User: The target is a DUF6894 domain-containing protein from an unclassified Mesorhizobium: MNRYFFDVYNSDGQVLDDDGQFFESRDRARAEALRILHDIARDEMPDRDLVKLTVKVRSDGGAQMFEASLILTSGWSA
The starting antibody Fv, with H: and L: residues numbered sequentially along each chain, is: VH: QVQLVQSGAEVKKPGSSVKVSCKASGYTETISAFHWVRQAPGQGLEWMGWIYDYYGTEQYNEKFKGRVTITADKSTSTAYMELSSLRSEDTAVYYCARNEKGFMYWGQGTTVTVSS VL: DIQMTQSPSSLSASVGDRVTITCKASQNINNNLAWYQQKPGKAPKSLISSASTLASGVPSRFSGSGSGTDFTLTISSLQPEDFATYFCQQRGSSSSTFGQGTKVEIK

The predicted pose of the binder on its target:
């Protein structure tokens, strides 16, 4: 089991994970990052033409090991 | 500075339930879990569980599984702990706590007395 | 669950004494150990995180050491305000456990 930290970046800034969570492997931590990203995206309803949400996974030593983003672009058709 | 304010003391009968609230304020831009810890009179500290209000992820001490429910309201920065099927041995001070930059900050505690 | 065993369960000491409290984890928790001070009727107060990092506002007479399974809290010169119960906590797994506490009493 290793500890991983899941930081969230959105249009308004960043929210850093101070606690971390334990997983058996990097692949399990990656899966959790994707789940978090999806869950946050559901709550962050877009009111703009461009929305970008990012989850970055840090290891216990502080190094970033994984990053995932969801990008929504929208616009009226001419 | 992180501050946690808990709901007031409760006196309960055996078999009932209690719900304690914990409102956090003054913390920086951080994702952290609310922890619930209890302390029976003259006893040590017993971890009950945690919830990440930001993600909705939760975990419980197996000792309390089935009797404890921890919830949170992200919009008000408030966590709740509900303990059901109360017994006299559940008489304790119930604390919430939240990590900020590596250090745990604690609420003032909520005394729950279970007596017939 | 990772079990935490504190020693001693209580001790008597005089102002100025050096006090040492130990915690042993049932398995390796690296440096994921915290120390707390609790006075009667009060919530616990953080002293040390990550085995050795002192919290802001905590006097330098407090220090922590150790890694893996064996950890020590030291008070280099005991003061009147240090008479309290001290707890260790492991934070090295998805669940958490506390040591049973060490009561430091005036001799």
């Amino acid at each position: 089991m290793n500890r991983y930290f899941f930081d969230v970046y959105n249009s308004d800034g960043q929210v850093l994970d101070d606690d971390g969570q334990f997983f058996e492997s990097r692949d399990r931590a990656r899966a959790e990052a994707l789940r978090i990203l999806h869950d946050i995206a559901r709550d962050e309803m877009p009111d703009r033409d461009l929305v970008k949400l990012t989850v970055k996974v840090r290891s216990d030593g502080g190094a970033q090991m994984f990053e995932a983003s969801l990008i929504l672009t929208s616009g009226w058709s001419a | 500075q992180v501050q946690l304010v808990q709901s007031g003391a409760e006196v309960k009968k055996p078999g009932s339930s209690v719900k304690v609230s914990c409102k956090a304020s003054g913390y920086t831009e951080t994702i952290s879990a609310f922890h619930w810890v209890r302390q029976a009179p003259g006893q040590g500290l017993e971890w009950m569980g945690w919830i990440y209000d930001y993600y909705g992820t939760e975990q419980y001490n197996e000792k309390f599984k089935g009797r404890v429910t921890i919830t949170a309201d992200k919009s008000t920065s408030t966590a709740y702990m509900e303990l059901s099927s109360l017994r006299s041995e559940d008489t304790a001070v119930y604390y919430c706590a939240r990590n900020e930059k590596g250090f745990m900050y604690w609420g003032q505690g909520t005394t729950v007395t279970v007596s017939s | 669950d990772i079990q935490m065993t504190q020693s001693p369960s209580s001790l008597s000491a005089s102002v100025g004494d050096r006090v040492t409290i130990t915690c042993k984890a049932s398995q390796n928790i690296n440096n994921n150990l915290a120390w707390y001070q609790q006075k009667p009727g009060k919530a616990p107060k953080s002293l040390i995180s990550s085995a050795s990092t002192l919290a802001s506002g905590v006097p330098s007479r407090f220090s922590g050491s150790g890694s893996g399974t064996d950890f020590t809290l030291t008070i280099s010169s005991l003061q009147p305000e240090d008479f309290a119960t001290y707890f260790c906590q492991q934070r090295g797994s998805s669940s958490s456990t506390f040591g049973q506490g060490t009561k430091v009493e005036i001799k």

Nothing here is measured in a lab: all structures are predicted, and each effect is judged by computation.

What does L:S94W do? L:Ser94 only grazes the target's Phe22.

Reply: It underperforms the start in silico. No reliable pose emerges, so the cause is uncertain, but tryptophan may be too bulky here.

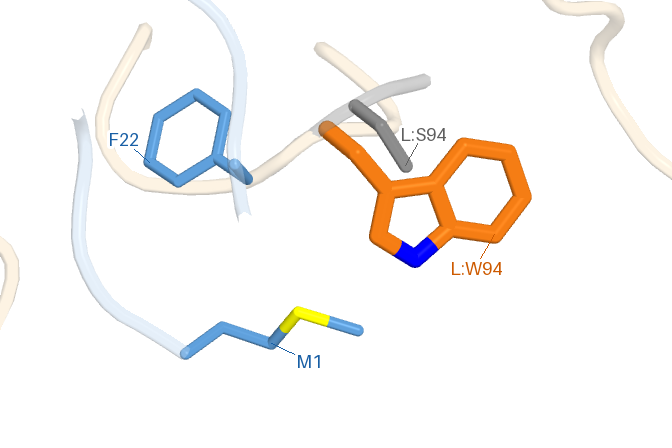
L:S94W near target Met1 and Phe22, with the old side chain gray, the new one orange and target residues blue. In every panel, a dashed line is a polar contact in that particular model; some don't hold up in repeat predictions, and the text doesn't count them.

User: What about H:Y54D/H:Y55M/H:K101R? H:Tyr54 lies against target Val8 and Ile40, H:Tyr55 meets Ile36 and hydrogen-bonds to Phe6's backbone, and H:Lys101's backbone bonds to Asp18.

Reply: This is a poorer predicted binder, with no dependable placement. Trading rings for aspartate and methionine beside hydrophobic residues may be costly.

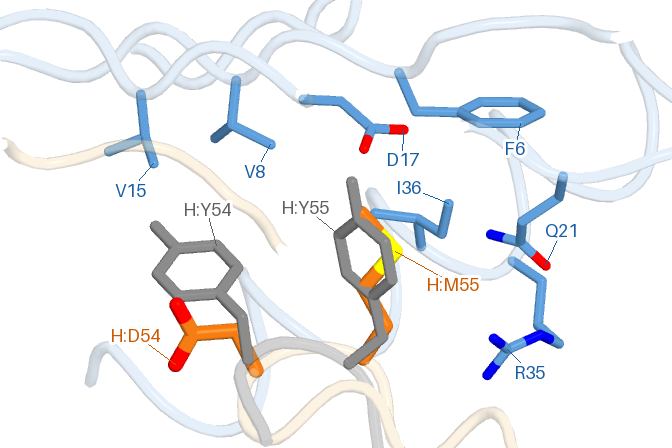
H:Y54D and H:Y55M near target Phe6, Val8 and Ile36.

User: And L:S94N, at the serine that skims target Phe22?

Reply: The predicted effect is strongly positive, making this the running best. L:Asn94 rests against Phe22 and hydrogen-bonds to its backbone. The amide probably reaches a partner that serine is too short for.

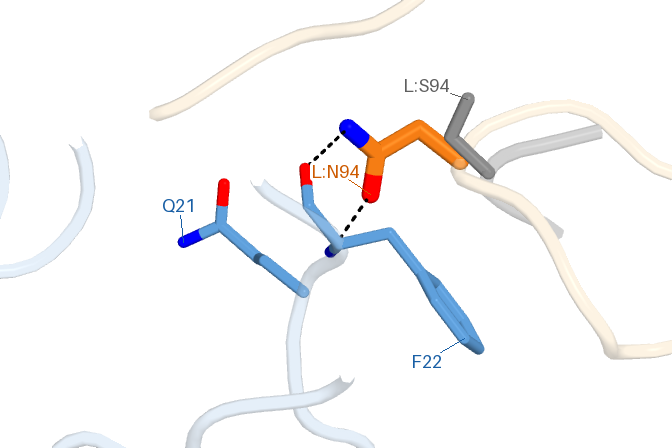
L:S94N beside target Gln21 and Phe22.

User: On that background, how does H:A33L/H:Y52P/L:S93A fare? H:Ala33's backbone bonds to target Asp19, and L:Ser93 brushes Phe22. H:Tyr52 contacts Asp19 and Gln21 and hydrogen-bonds to Asp17 and Gly20's backbone.

Reply: It greatly underperforms the running best in silico, and its pose is unresolved. Proline may distort CDR-H2, or leucine may crowd Asp19.

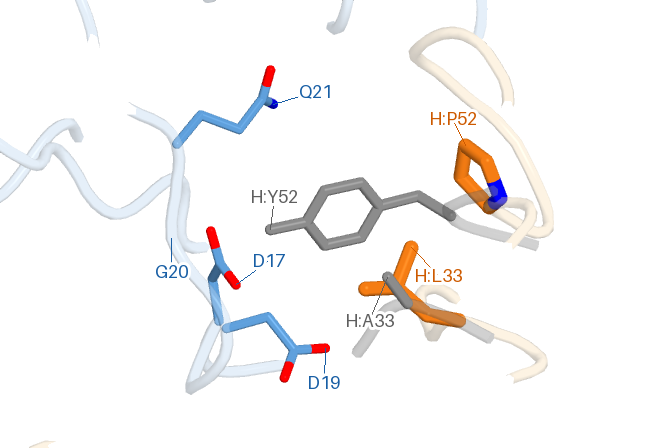
H:A33L and H:Y52P near target Asp17, Asp19, Gly20 and Gln21.

User: What of H:K101E/L:N32S/L:G92Y? H:Lys101's backbone bonds to target Asp18, L:Asn32 hydrogen-bonds to Arg3, and L:Gly92 lightly touches Phe22.

Reply: This candidate is a much poorer predicted binder, without a trustworthy pose. Glutamate could repel Asp18, serine could fall short of Arg3, and tyrosine may not fit.

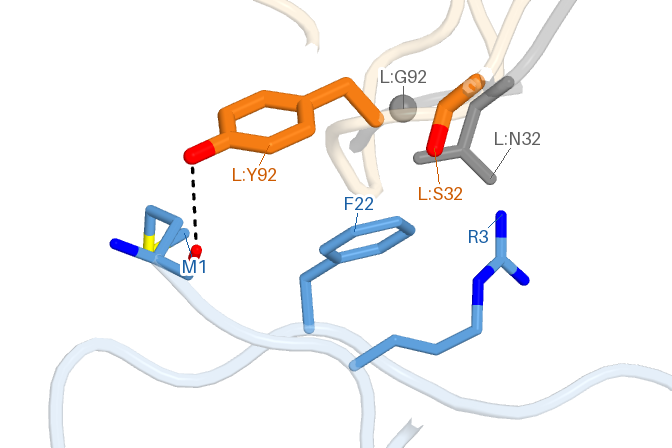
L:N32S and L:G92Y near target Met1, Arg3 and Phe22.

User: How about H:Y52M/H:E100L/L:S93D? H:Tyr52 engages target Asp17 and Asp19 through Gln21, H:Glu100 sits near the like-charged Asp18, and L:Ser93 grazes Phe22.

Reply: The predicted effect is neutral, so the running best stays. H:Met52 keeps only the Asp19 contact, while H:Leu100 and L:Asp93 hardly engage. Elsewhere, H:Lys74 gains a salt bridge to Asp43 and H:Ser32 loses its bond to Asp19. Relief of repulsion may help offset the lost hydrogen bonds.

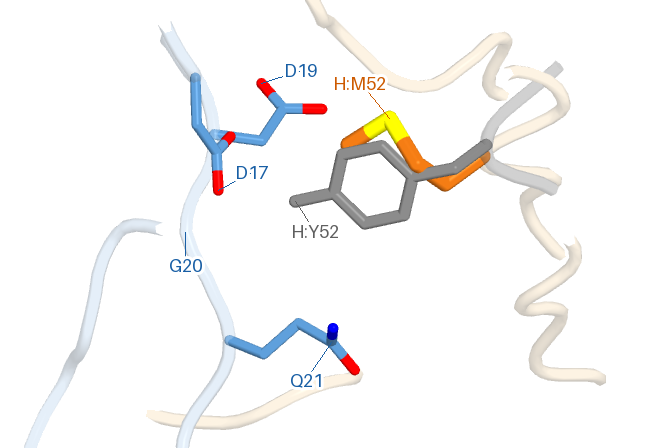
H:Y52M near target Asp17, Asp19, Gly20 and Gln21.

User: And H:E29L/H:Y52K/H:Y55R? H:Glu29 skims target Val15 and Leu16, and H:Tyr52 bonds to Asp17 and Gly20. H:Tyr55 bonds to Asp17 and leans on Ile36 and Ile40.

Reply: It underperforms the running best in silico. H:Leu29 pairs backbones with Leu16, and H:Lys52 forms a salt bridge with Asp17, but H:Arg55 only brushes Arg35 and Asp39, and H:Ser32 releases Asp19. Losing the ring against the helix's isoleucines plausibly outweighs the gains.

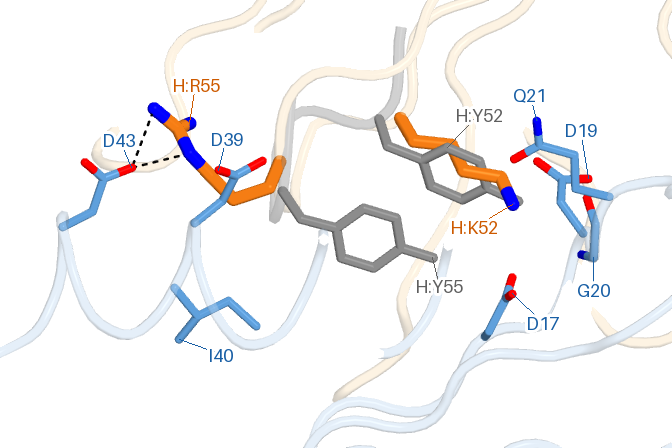
H:Y52K and H:Y55R near target Asp17, Gly20, Asp39 and Ile40.

User: What happens with H:T30M/H:E100G/L:N94F? H:Thr30 and H:Glu100 both sit by target Asp18, and L:Asn94 holds Phe22's backbone.

Reply: The predicted effect is strongly negative, and the placement is uncertain. Phenylalanine cannot make asparagine's hydrogen bond, though the other mutations may contribute.

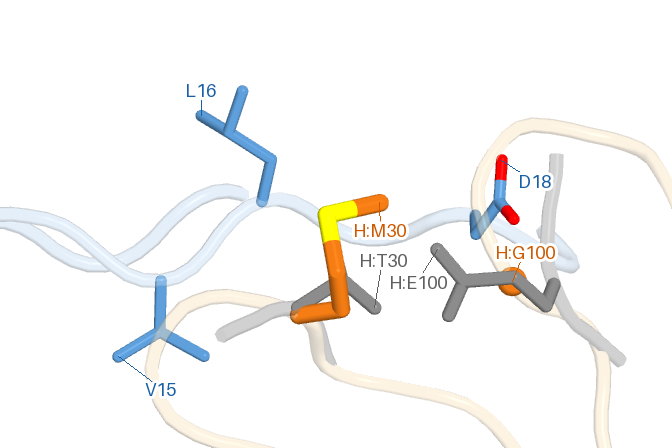
H:T30M and H:E100G near target Val15, Leu16 and Asp18.

User: What about H:S32R/H:W50H/H:T57L? H:Ser32 hydrogen-bonds to target Asp19, H:Trp50 lies against Gln21, and H:Thr57 bonds to Glu32 and Arg35.

Reply: It is a far poorer predicted binder, with no credible pose. Arginine may be too large at H:32, and histidine may cover Gln21 less well.

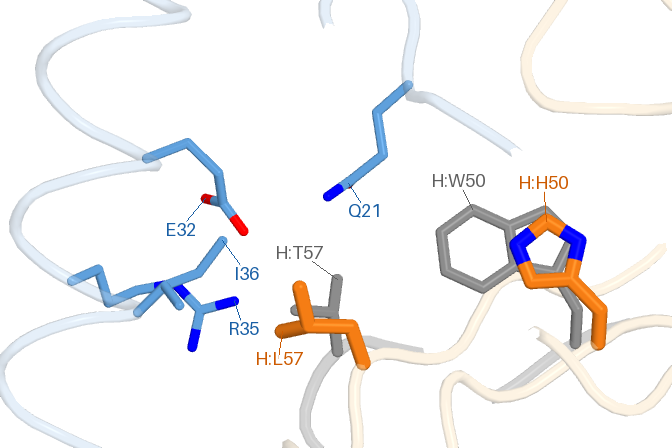
H:W50H and H:T57L near target Gln21, Glu32 and Arg35.

User: How does H:Y52R/H:Y54F/H:Y55F do? H:Tyr52 bonds to target Asp17 and Gly20, H:Tyr54 covers Val8, Val15 and Ile40, and H:Tyr55 meets Asp17, Ile36 and Ile40.

Reply: It outperforms the running best in silico and replaces it. H:Arg52 forms salt bridges with Asp17 and Asp19 and keeps the Gly20 bond. H:Phe54 covers Val8 and Val15, while H:Phe55 nestles against Phe6, Val8 and Ile36. H:Ser32 and H:Thr57 lose hydrogen bonds. The likely advantage is a positive charge at the acidic loop with both rings retained, though no mutation is isolated.

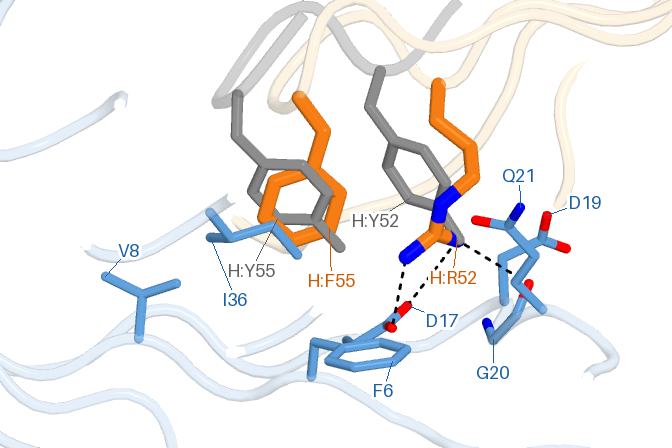
H:Y52R and H:Y55F among target Phe6, Val8, Asp17, Asp19 and Ile36.

User: From there, what about H:I31W/H:R52T/L:N94K? H:Ile31 lies along target Val15 to Asp17, pairing backbones with Leu16 and Asp18. H:Arg52 bridges Asp17 and Asp19, and L:Asn94 bonds to Phe22.

Reply: This candidate underperforms badly in silico and yields no reliable pose. Threonine cannot form the salt bridges, lysine may miss Phe22's backbone, and tryptophan may crowd the loop.

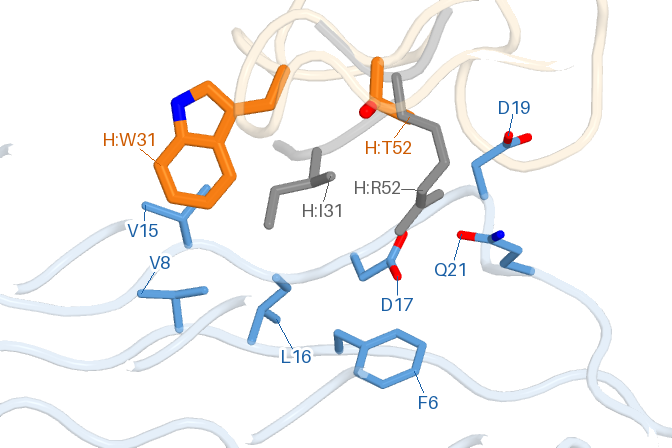
H:I31W and H:R52T, overlaid on the earlier design's pose, near target Val15, Leu16, Asp17 and Asp19.

User: And H:E29S/H:I31A/H:D53A? H:Glu29 grazes target Val15, H:Ile31 runs along Val15 to Asp18, and H:Asp53 has no stable contact.

Reply: It is a better predicted binder and becomes the running best. H:Ser29 hydrogen-bonds to Leu16's backbone, H:Ala31 makes only light contact, and H:Ala53 stays out of reach. H:Arg52 gains Gln21 and H:Phe54 gains Ile40, while H:Phe55 trades Val8 for Asp17 and H:Thr30 leaves Asp18. Shedding negative charge near an acidic surface may help, as may a smaller H:31.

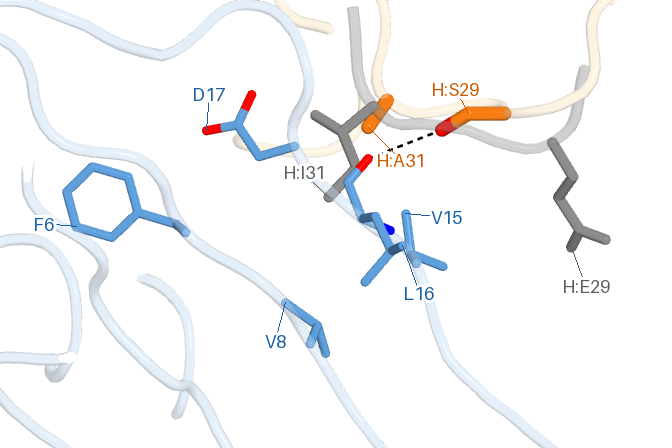
H:E29S and H:I31A near target Val15, Leu16 and Asp17.

User: What does H:F54Y do? H:Phe54 covers target Val8, Val15 and Ile40.

Reply: Predicted binding is essentially unchanged, and the running best stays. H:Tyr54 covers the same residues, suggesting that the hydroxyl matters little. H:Thr30 settles against Val15, while H:Ser29 loses its Leu16 bond.

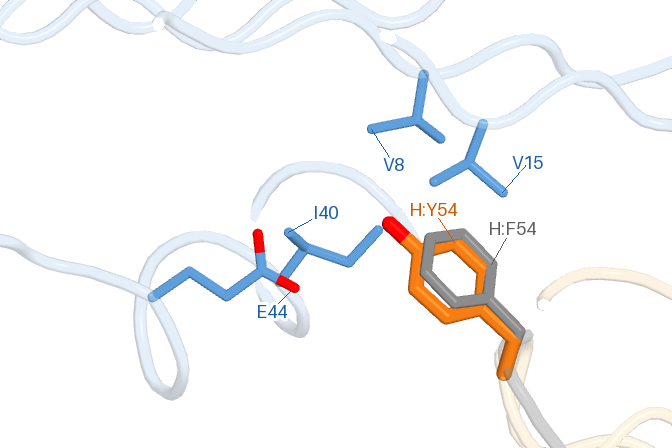
H:F54Y beside target Val8, Val15 and Ile40.

User: How about H:F55N/H:N99K/L:G92M? H:Phe55 contacts target Phe6, Asp17 and Ile36, with a backbone bond to Arg35. H:Asn99 hydrogen-bonds to Asp19, and L:Gly92 skims Phe22.

Reply: The predicted effect is sharply negative, with no convincing pose. Asparagine probably leaves the hydrophobic patch uncovered, and the longer lysine and methionine may not fit.

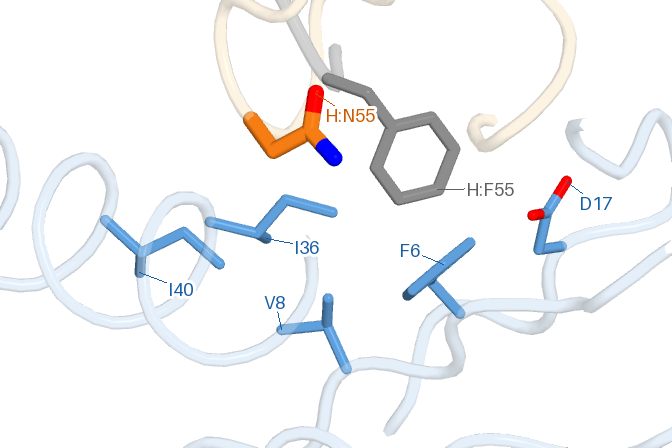
H:F55N near target Phe6, Asp17 and Ile36.

User: And H:T30F/L:R91Y/L:S93N? H:Thr30 brushes target Val15, L:Arg91's backbone bonds to Arg3, and L:Ser93 grazes Phe22.

Reply: It performs about level with the running best in silico and is not kept. H:Phe30 rests on Val15, L:Tyr91 only skims Arg3 and Phe22, and L:Asn93 stays marginal. The added packing may balance the lost bond.

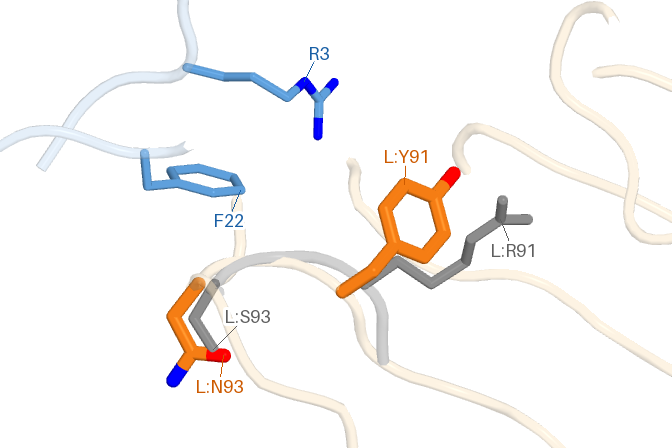
L:R91Y and L:S93N near target Arg3 and Phe22.

User: Which design is best overall, and what does this target want?

Reply: The best combines L:S94N, H:Y52R/H:Y54F/H:Y55F and H:E29S/H:I31A/H:D53A. It is a far better predicted binder than the start, with a confidently modelled interface.

Its sequence is: VH: QVQLVQSGAEVKKPGSSVKVSCKASGYTSTASAFHWVRQAPGQGLEWMGWIRAFFGTEQYNEKFKGRVTITADKSTSTAYMELSSLRSEDTAVYYCARNEKGFMYWGQGTTVTVSS VL: DIQMTQSPSSLSASVGDRVTITCKASQNINNNLAWYQQKPGKAPKSLISSASTLASGVPSRFSGSGSGTDFTLTISSLQPEDFATYFCQQRGSNSSTFGQGTKVEIK

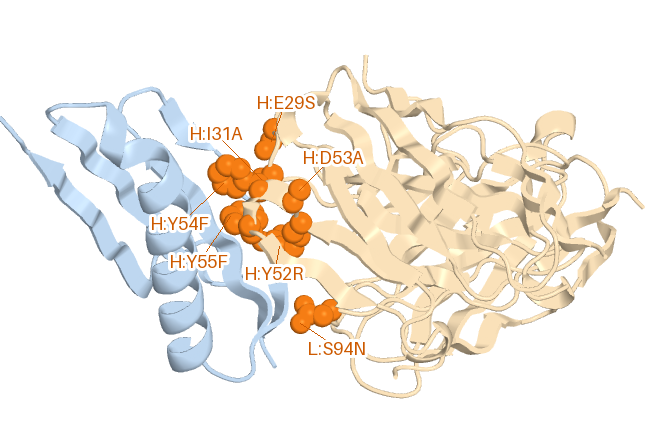
The final complex, with the target pale blue, the binder pale orange and side chains that differ from the start as orange spheres.

The predictions favor asparagine at L:94, bonding to the target's Phe22 backbone, the only gain traced to a single mutation. They also favor aromatic rings over the hydrophobic patch: phenylalanine or tyrosine at H:54 for Val8, Val15 and Ile40, and phenylalanine at H:55 for Phe6 and Ile36.

At the target's acidic loop, they favor arginine at H:52, pairing with Asp17, and small, uncharged residues at H:29, H:31 and H:53. H:Ala33's backbone and H:Asn99 hold Asp19, H:Trp50 and H:Thr57 meet Gln21, and L:Asn32 and L:Arg91's backbone secure Arg3. H:30 and L:93 appear more tolerant.

The predictions argue against tryptophan at L:94. Less certainly, since these changes come in groups, they disfavor other replacements for L:Asn94, losing the rings at H:54 and H:55, bulk at H:31 to H:33 or L:92, and added negative charge beside the target's aspartates.